Side-chain preferences of a minibinder against a Prevotellaceae M15A peptidase domain

An arginine projects from a loop of the target, offering its charged, hydrogen-bonding tip to successive turns of a binder helix. The target is the peptidase M15A C-terminal domain-containing protein from Prevotellaceae, and the binder is an 85-residue minibinder. All structures and effects on binding described here are computed, and none is measured experimentally.

Target sequence: MKNTHQAATAVAATYYDSVPNRRLSAHFSLREFVMSAAAVRHNLPNLPDADMERRLKALCDNVLEPLRRRFGRILITSGYRSPKVNALVGGVPTSQHVRGEAADLFIPSNEVGERMFAYIQANLPFDQLIFERNRKSGTRWLHVSYCEDRKCRHQAFRLEF

Starting binder sequence: MTPERRQDVIDALSNLFDKQKEKFGFSDEEAQRIFTAFLAILFPGLVGEEPSEEDRALAEKVIAEIKADPADRAIFEELLRLARE

This is the structural model for those sequences.
Amino acid sequence: MKNTHQAATAVAATYYDSVPNRRLSAHFSLREFVMSAAAVRHNLPNLPDADMERRLKALCDNVLEPLRRRFGRILITSGYRSPKVNALVGGVPTSQHVRGEAADLFIPSNEVGERMFAYIQANLPFDQLIFERNRKSGTRWLHVSYCEDRKCRHQAFRLEF
Amino acid sequence: MTPERRQDVIDALSNLFDKQKEKFGFSDEEAQRIFTAFLAILFPGLVGEEPSEEDRALAEKVIAEIKADPADRAIFEELLRLARE
Repeated sequence: MKNTHQAATAVAATYYDSVPNRRLSAHFSLREFVMSAAAVRHNLPNLPDADMERRLKALCDNVLEPLRRRFGRILITSGYRSPKVNALVGGVPTSQHVRGEAADLFIPSNEVGERMFAYIQANLPFDQLIFERNRKSGTRWLHVSYCEDRKCRHQAFRLEF
Repeated sequence: MTPERRQDVIDALSNLFDKQKEKFGFSDEEAQRIFTAFLAILFPGLVGEEPSEEDRALAEKVIAEIKADPADRAIFEELLRLARE
């Protein structure tokens, strides 16, 4: 029976219990890309469609798996964002995260981050690669995207904020 | 500007820039440098290393070409507005 209260409760329960632990590649699962604090806090679903999942697999196969082989475990801090989740975190509607083409990666230190950045830039395909750092807090991460259905721009930037 | 918005705005600005790349005849390497200068002009302090005067001058010409087309200008100005929120 579908009333507004039951539907909202079912969506919340579905999100927490239905996040699949399905493998996208040898070492990356769908769950790693769809878990979102914003989605949980606001009780929103955050699951890609089949095309977006295929794009996440391509990102894994072409970028993240080679990176993992070189540097060990790679932690995803932001992956797929549904349009509603994307709006909540301030993204634009055309975001590559909304398309399933991008992931933000944890960097344990500036030194490791520079090595990861240089390795991706020199050795791997990518559309955008952005090393972002906050000078005051020391916060940092890598943003990487990959395009399977068009030519990758191969653009790399170091940004400070 | 939040990190998420920054990433997305840069992606969208890159698409506008790419339309000009062929007109200006930039190689991929030149386009990378000049787009970095483009970002440095639009967002002072964002880019870690300062671009050369030559790259800045070319980036300013690209900005002018974007603004010369009304549709591209509208997109460009909307992206800058979103970046300032």

That arginine is R153. The binder's first helix runs toward it from target V89 and W141, while the second helix and a following loop meet the target strand spanning Q155 to F161. Each candidate carries one binder mutation and is compared with the template, the best design up to that point.

D11R, in the first helix, ranks worse than the starting design. The aspartate forms a salt bridge with target R153, whereas the arginine candidate cannot be placed reliably on the target. Repulsion from R153 is a plausible cause, and the template keeps D11.

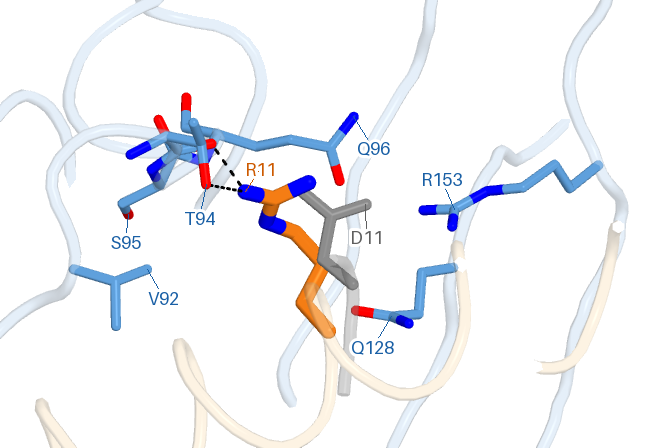
D11R near target Q96, Q128 and R153, with the old side chain in gray, the new one in orange and target residues in blue. Only one of the repeated predictions is pictured each time, with dashes for its possible hydrogen bonds; a bond that most other predictions lack is treated as absent in the text.

With R6V, also in the first helix, the modelled interface improves. Valine gives up a salt bridge to target E132 but stays against F161, and binder I10 gains contact with target F157 and L159. Better hydrophobic packing may outweigh the lost polar interactions, which include the salt bridge from binder D8 to target R81. V6 is carried forward.

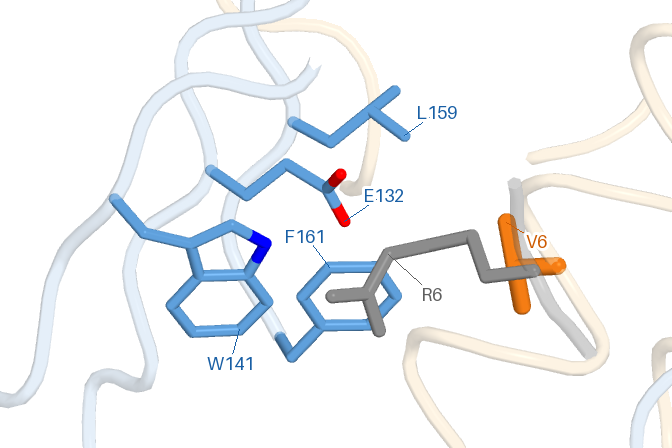
R6V beside target E132, W141, L159 and F161.

The neighbouring mutation R5Q reduces predicted binding and is discarded. In this template the arginine only grazes target G90 and G91, and the glutamine candidate has no dependable bound arrangement. Such marginal contacts do not explain the decline.

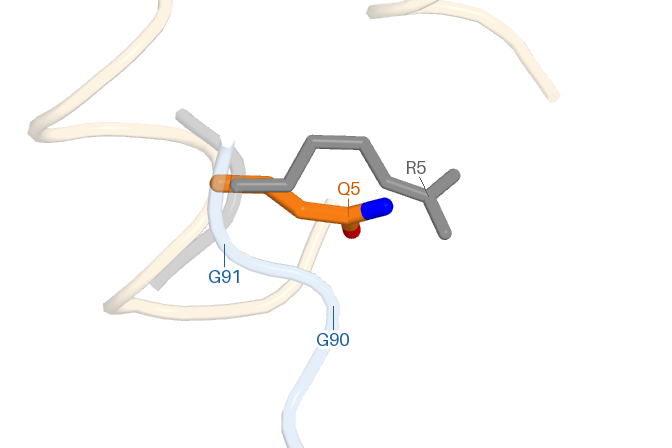
R5Q with target G90 and G91.

V9I, one helical turn further on, leaves predicted binding essentially unchanged. Valine and isoleucine both lie at the edge of contact with target V92, so the extra carbon apparently has little to engage. Some hydrogen bonds shift elsewhere without net benefit, and V9 stays.

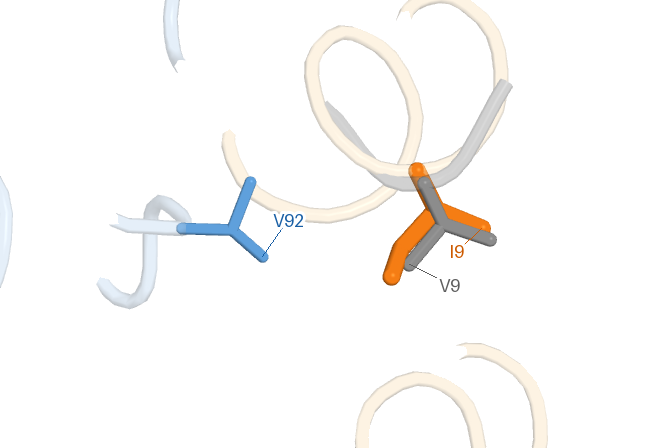
V9I next to target V92.

The D11Y candidate ranks far better. Aspartate pairs with target R153 but also sits close to the similarly charged D127. Tyrosine relinquishes that pairing, rests against target T94 and Q96, and hydrogen bonds to R150, while binder D8 gains a hydrogen bond to target N86. A neutral ring with a polar tip probably suits this region of mixed charge because it covers surface without repelling either neighbour. This candidate becomes the template.

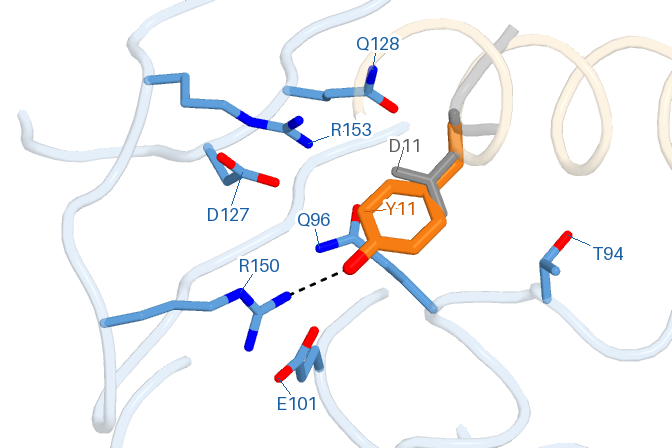
D11Y among target T94, Q96, D127, R150 and R153.

Under P3K, at the start of the first helix, the modelled interface deteriorates. Lysine preserves the proline's contacts with target W141 and F161 and adds a salt bridge to D104, so the contacts offer no clear explanation. Proline's rigidity may suit the first turn of the helix better than a flexible chain does. P3 is retained.

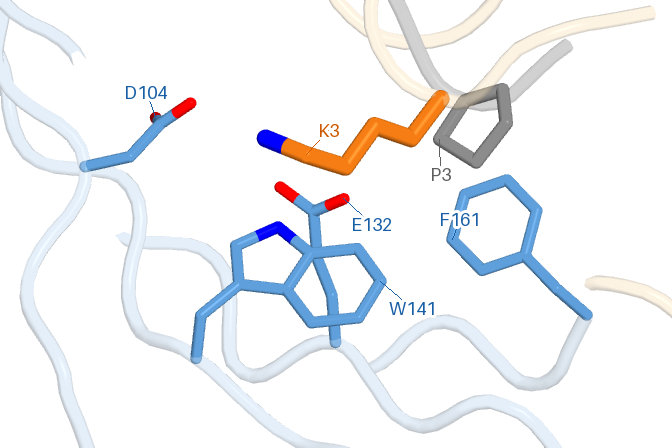
P3K with target D104, E132, W141 and F161.

Predicted binding is improved by Q7E, in the same helix. Glutamine hydrogen bonds to target H97, E132 and H143. Glutamate keeps only the bond to H143 and lies against both H143 and E132, bringing its negative charge near D104 and E132. That proximity would ordinarily be unfavourable, and the contacts do not account for the gain. E7 enters the template.

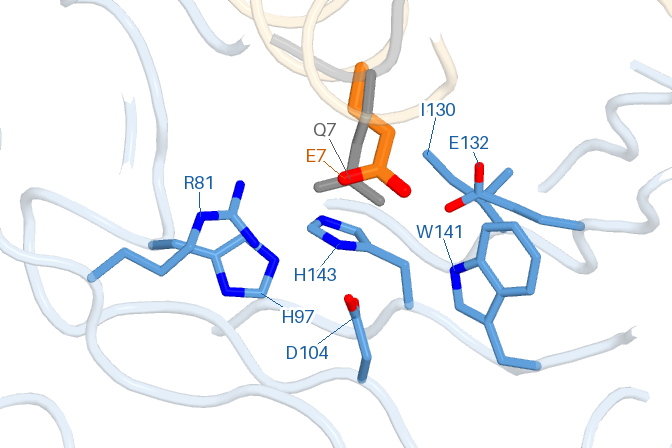
Q7E surrounded by target H97, D104, E132 and H143.

L46V, in the loop after the second helix, ranks about level with the template. Either side chain touches target L159 and F161, and the main-chain hydrogen bond with E160 persists. The smaller hydrophobic residue seems sufficient but offers no advantage, so leucine remains.

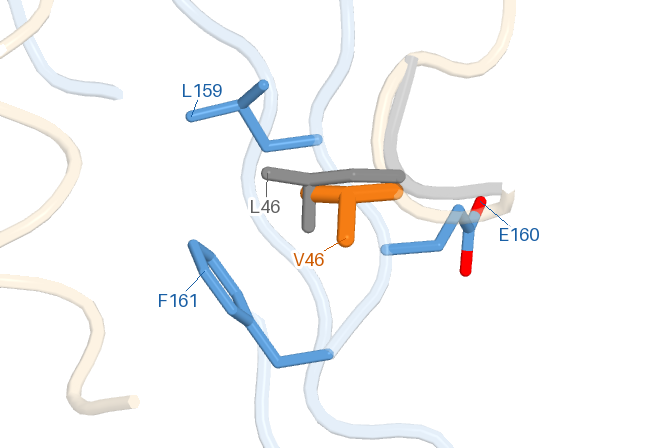
L46V alongside target L159, E160 and F161.

In the second helix, F35L ranks far worse and is not kept. Phenylalanine rests against target Q155, but with leucine the binder is modelled in a different placement, where residue 35 meets target Y15 and Y16. The shift suggests that a flat ring helps seat this helix against the strand.

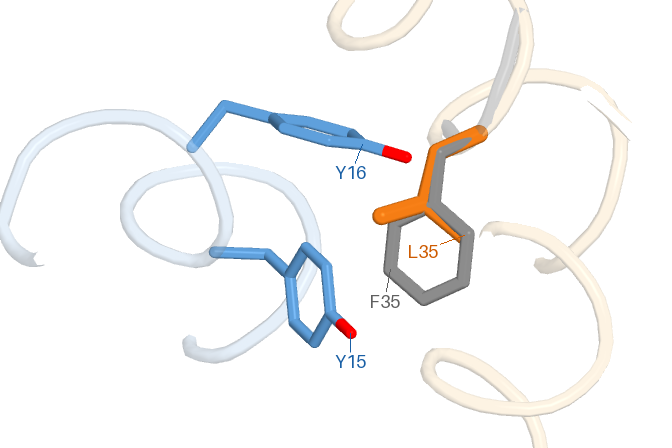
F35L near target Y15 and Y16, with the old binder superimposed on the new placement.

The loop mutation E49R greatly reduces predicted binding. Glutamate lies along target F157 and R158, hydrogen bonding to the backbone of R158 and forming a salt bridge with its side chain. Arginine makes no persistent target contact, and binder D8 and A12 lose their contacts with target T94. Charge reversal probably releases an anchor of the loop, and the template keeps E49.

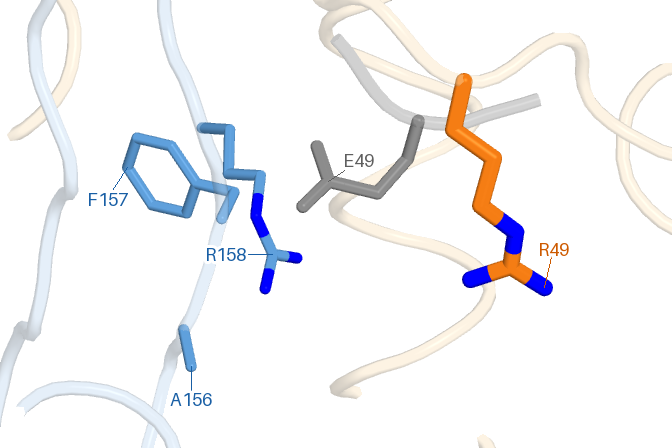
E49R with target A156, F157 and R158.

With F35H, the modelled interface improves. Histidine maintains the phenylalanine's contact with target Q155, adds a hydrogen bond to it, and also touches F157. Nearby, binder S14 exchanges its hydrogen bond to target R153 for one to Q128. Together with the leucine result, this suggests that the position favours an aromatic ring, particularly one able to hydrogen bond. H35 is carried forward.

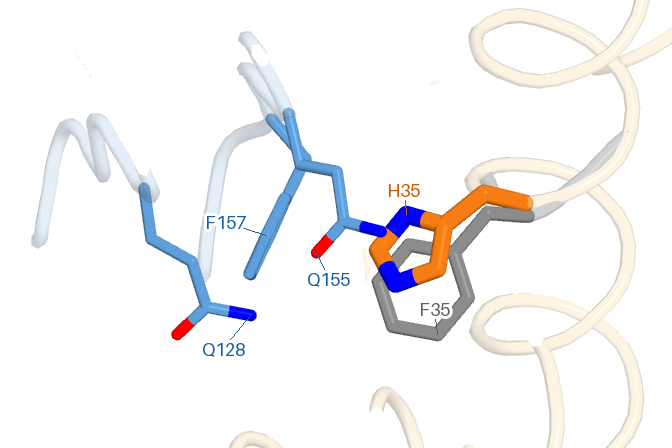
F35H beside target Q128, Q155 and F157.

E4D, early in the first helix, makes no appreciable difference to the ranking. The shorter acid still touches target V89 and gains a salt bridge to R81, but it approaches the negative charge of D104, and contacts elsewhere with target T94 and R153 lapse. These effects may cancel. E4 remains in place.

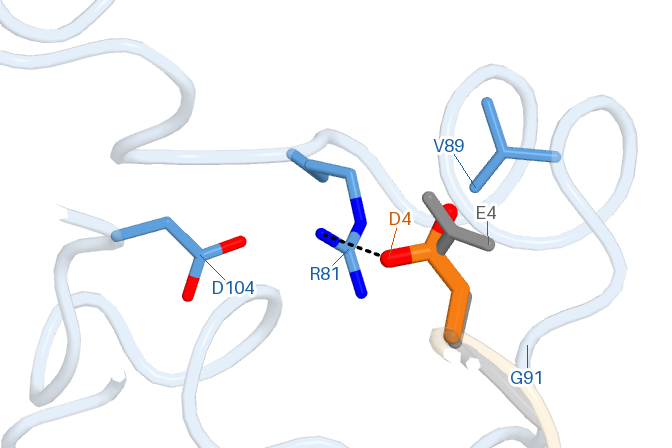
E4D among target R81, V89, G91 and D104.

Y11D, which restores the starting residue, ranks worse. The salt bridge to target R153 returns, along with the unfavourable proximity to D127. Contact with Q96 survives, but the tyrosine's interactions with T94 and R150 disappear, as does the hydrogen bond from binder D8 to target N86. The preference for tyrosine thus holds with E7 and H35 present, and Y11 stays.

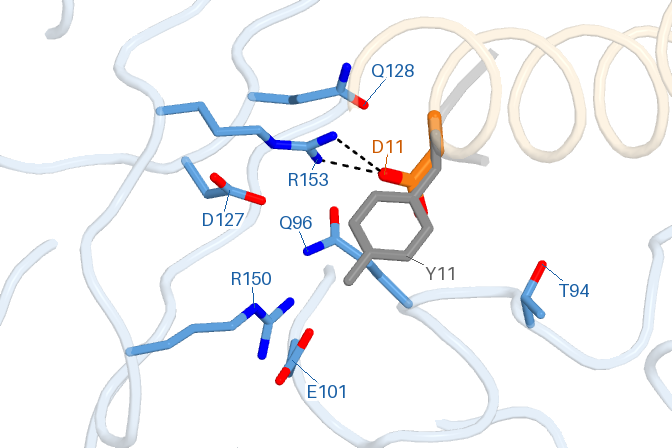
Y11D with target T94, Q96, D127, R150 and R153.

Predicted binding is reduced by L39F, in the second helix. Both residues contact target F157, but with phenylalanine binder D8 and A12 lose touch with target T94, and binder D18 no longer rests against target R153. The larger ring may displace the first helix enough to outweigh a new hydrogen bond from binder E7 to target W141. This is uncertain, since E4D loses the same contacts without penalty. L39 is retained.

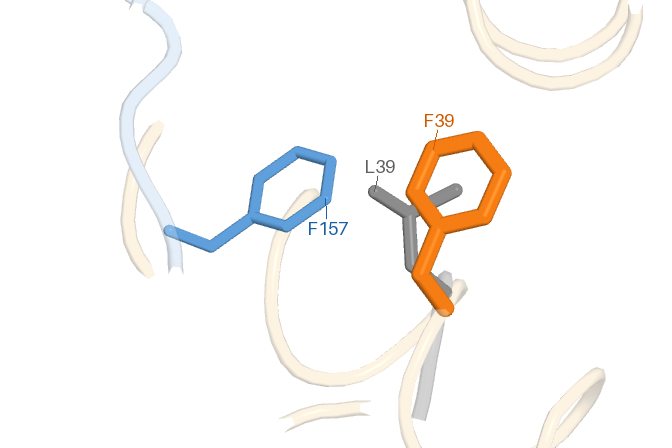
L39F against target F157.

For R5T, in the first helix, predicted binding is about the same. The template's arginine now hydrogen bonds to the backbone of target G90 and touches V92. Threonine loses the V92 contact but bonds to G90 through both its side chain and its main chain. A positive charge therefore seems dispensable here, although the glutamine result, on an earlier template, cautions against assuming that any polar residue will serve. R5 stays.

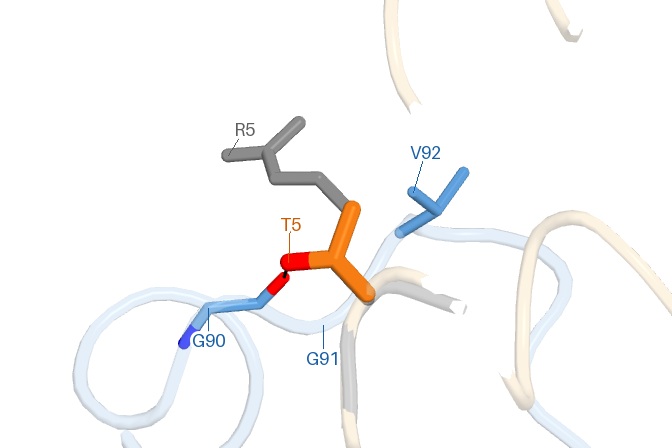
R5T near target G90, G91 and V92.

The best design overall combines R6V, Q7E, D11Y and F35H. It ranks far better than the starting binder, and its interface is predicted with confidence.

Final binder sequence: MTPERVEDVIYALSNLFDKQKEKFGFSDEEAQRIHTAFLAILFPGLVGEEPSEEDRALAEKVIAEIKADPADRAIFEELLRLARE

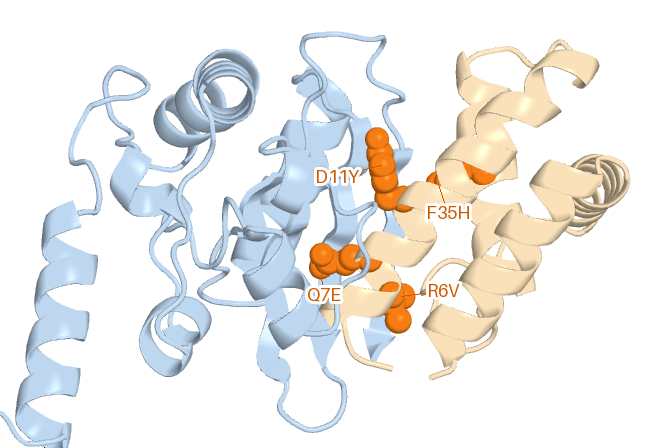
The whole final complex, with the target in pale blue, the binder in pale orange and side chains that differ from the start as orange spheres.

Against this target, the predictions favour a first helix that combines hydrophobic packing with well-placed hydrogen bonds. Its strongest preference is for tyrosine over either charged residue tried at position 11, facing target T94, Q96 and R150. Compact nonpolar residues, binder P3 and V6, suit the aromatic patch of target W141 and F161, and binder I10 extends the packing to target F157 and L159. Glutamate is preferred to glutamine at position 7, for reasons that remain unclear. Binder D8 engages the target loop around S95, and binder N15 and D18 engage target R153, though these positions are untested.

Along the target's terminal strand, the predictions favour a hydrogen-bonding ring at binder position 35, leucine at 39, leucine or valine at 46, and an acid at 49 to pair with target R158. Binder positions 4 and 9 tolerate conservative changes, and position 5 accepts threonine. The changes most to be avoided are leucine at 35 and charge reversal at 49, followed by arginine or aspartate at 11, lysine at 3, glutamine at 5 and phenylalanine at 39.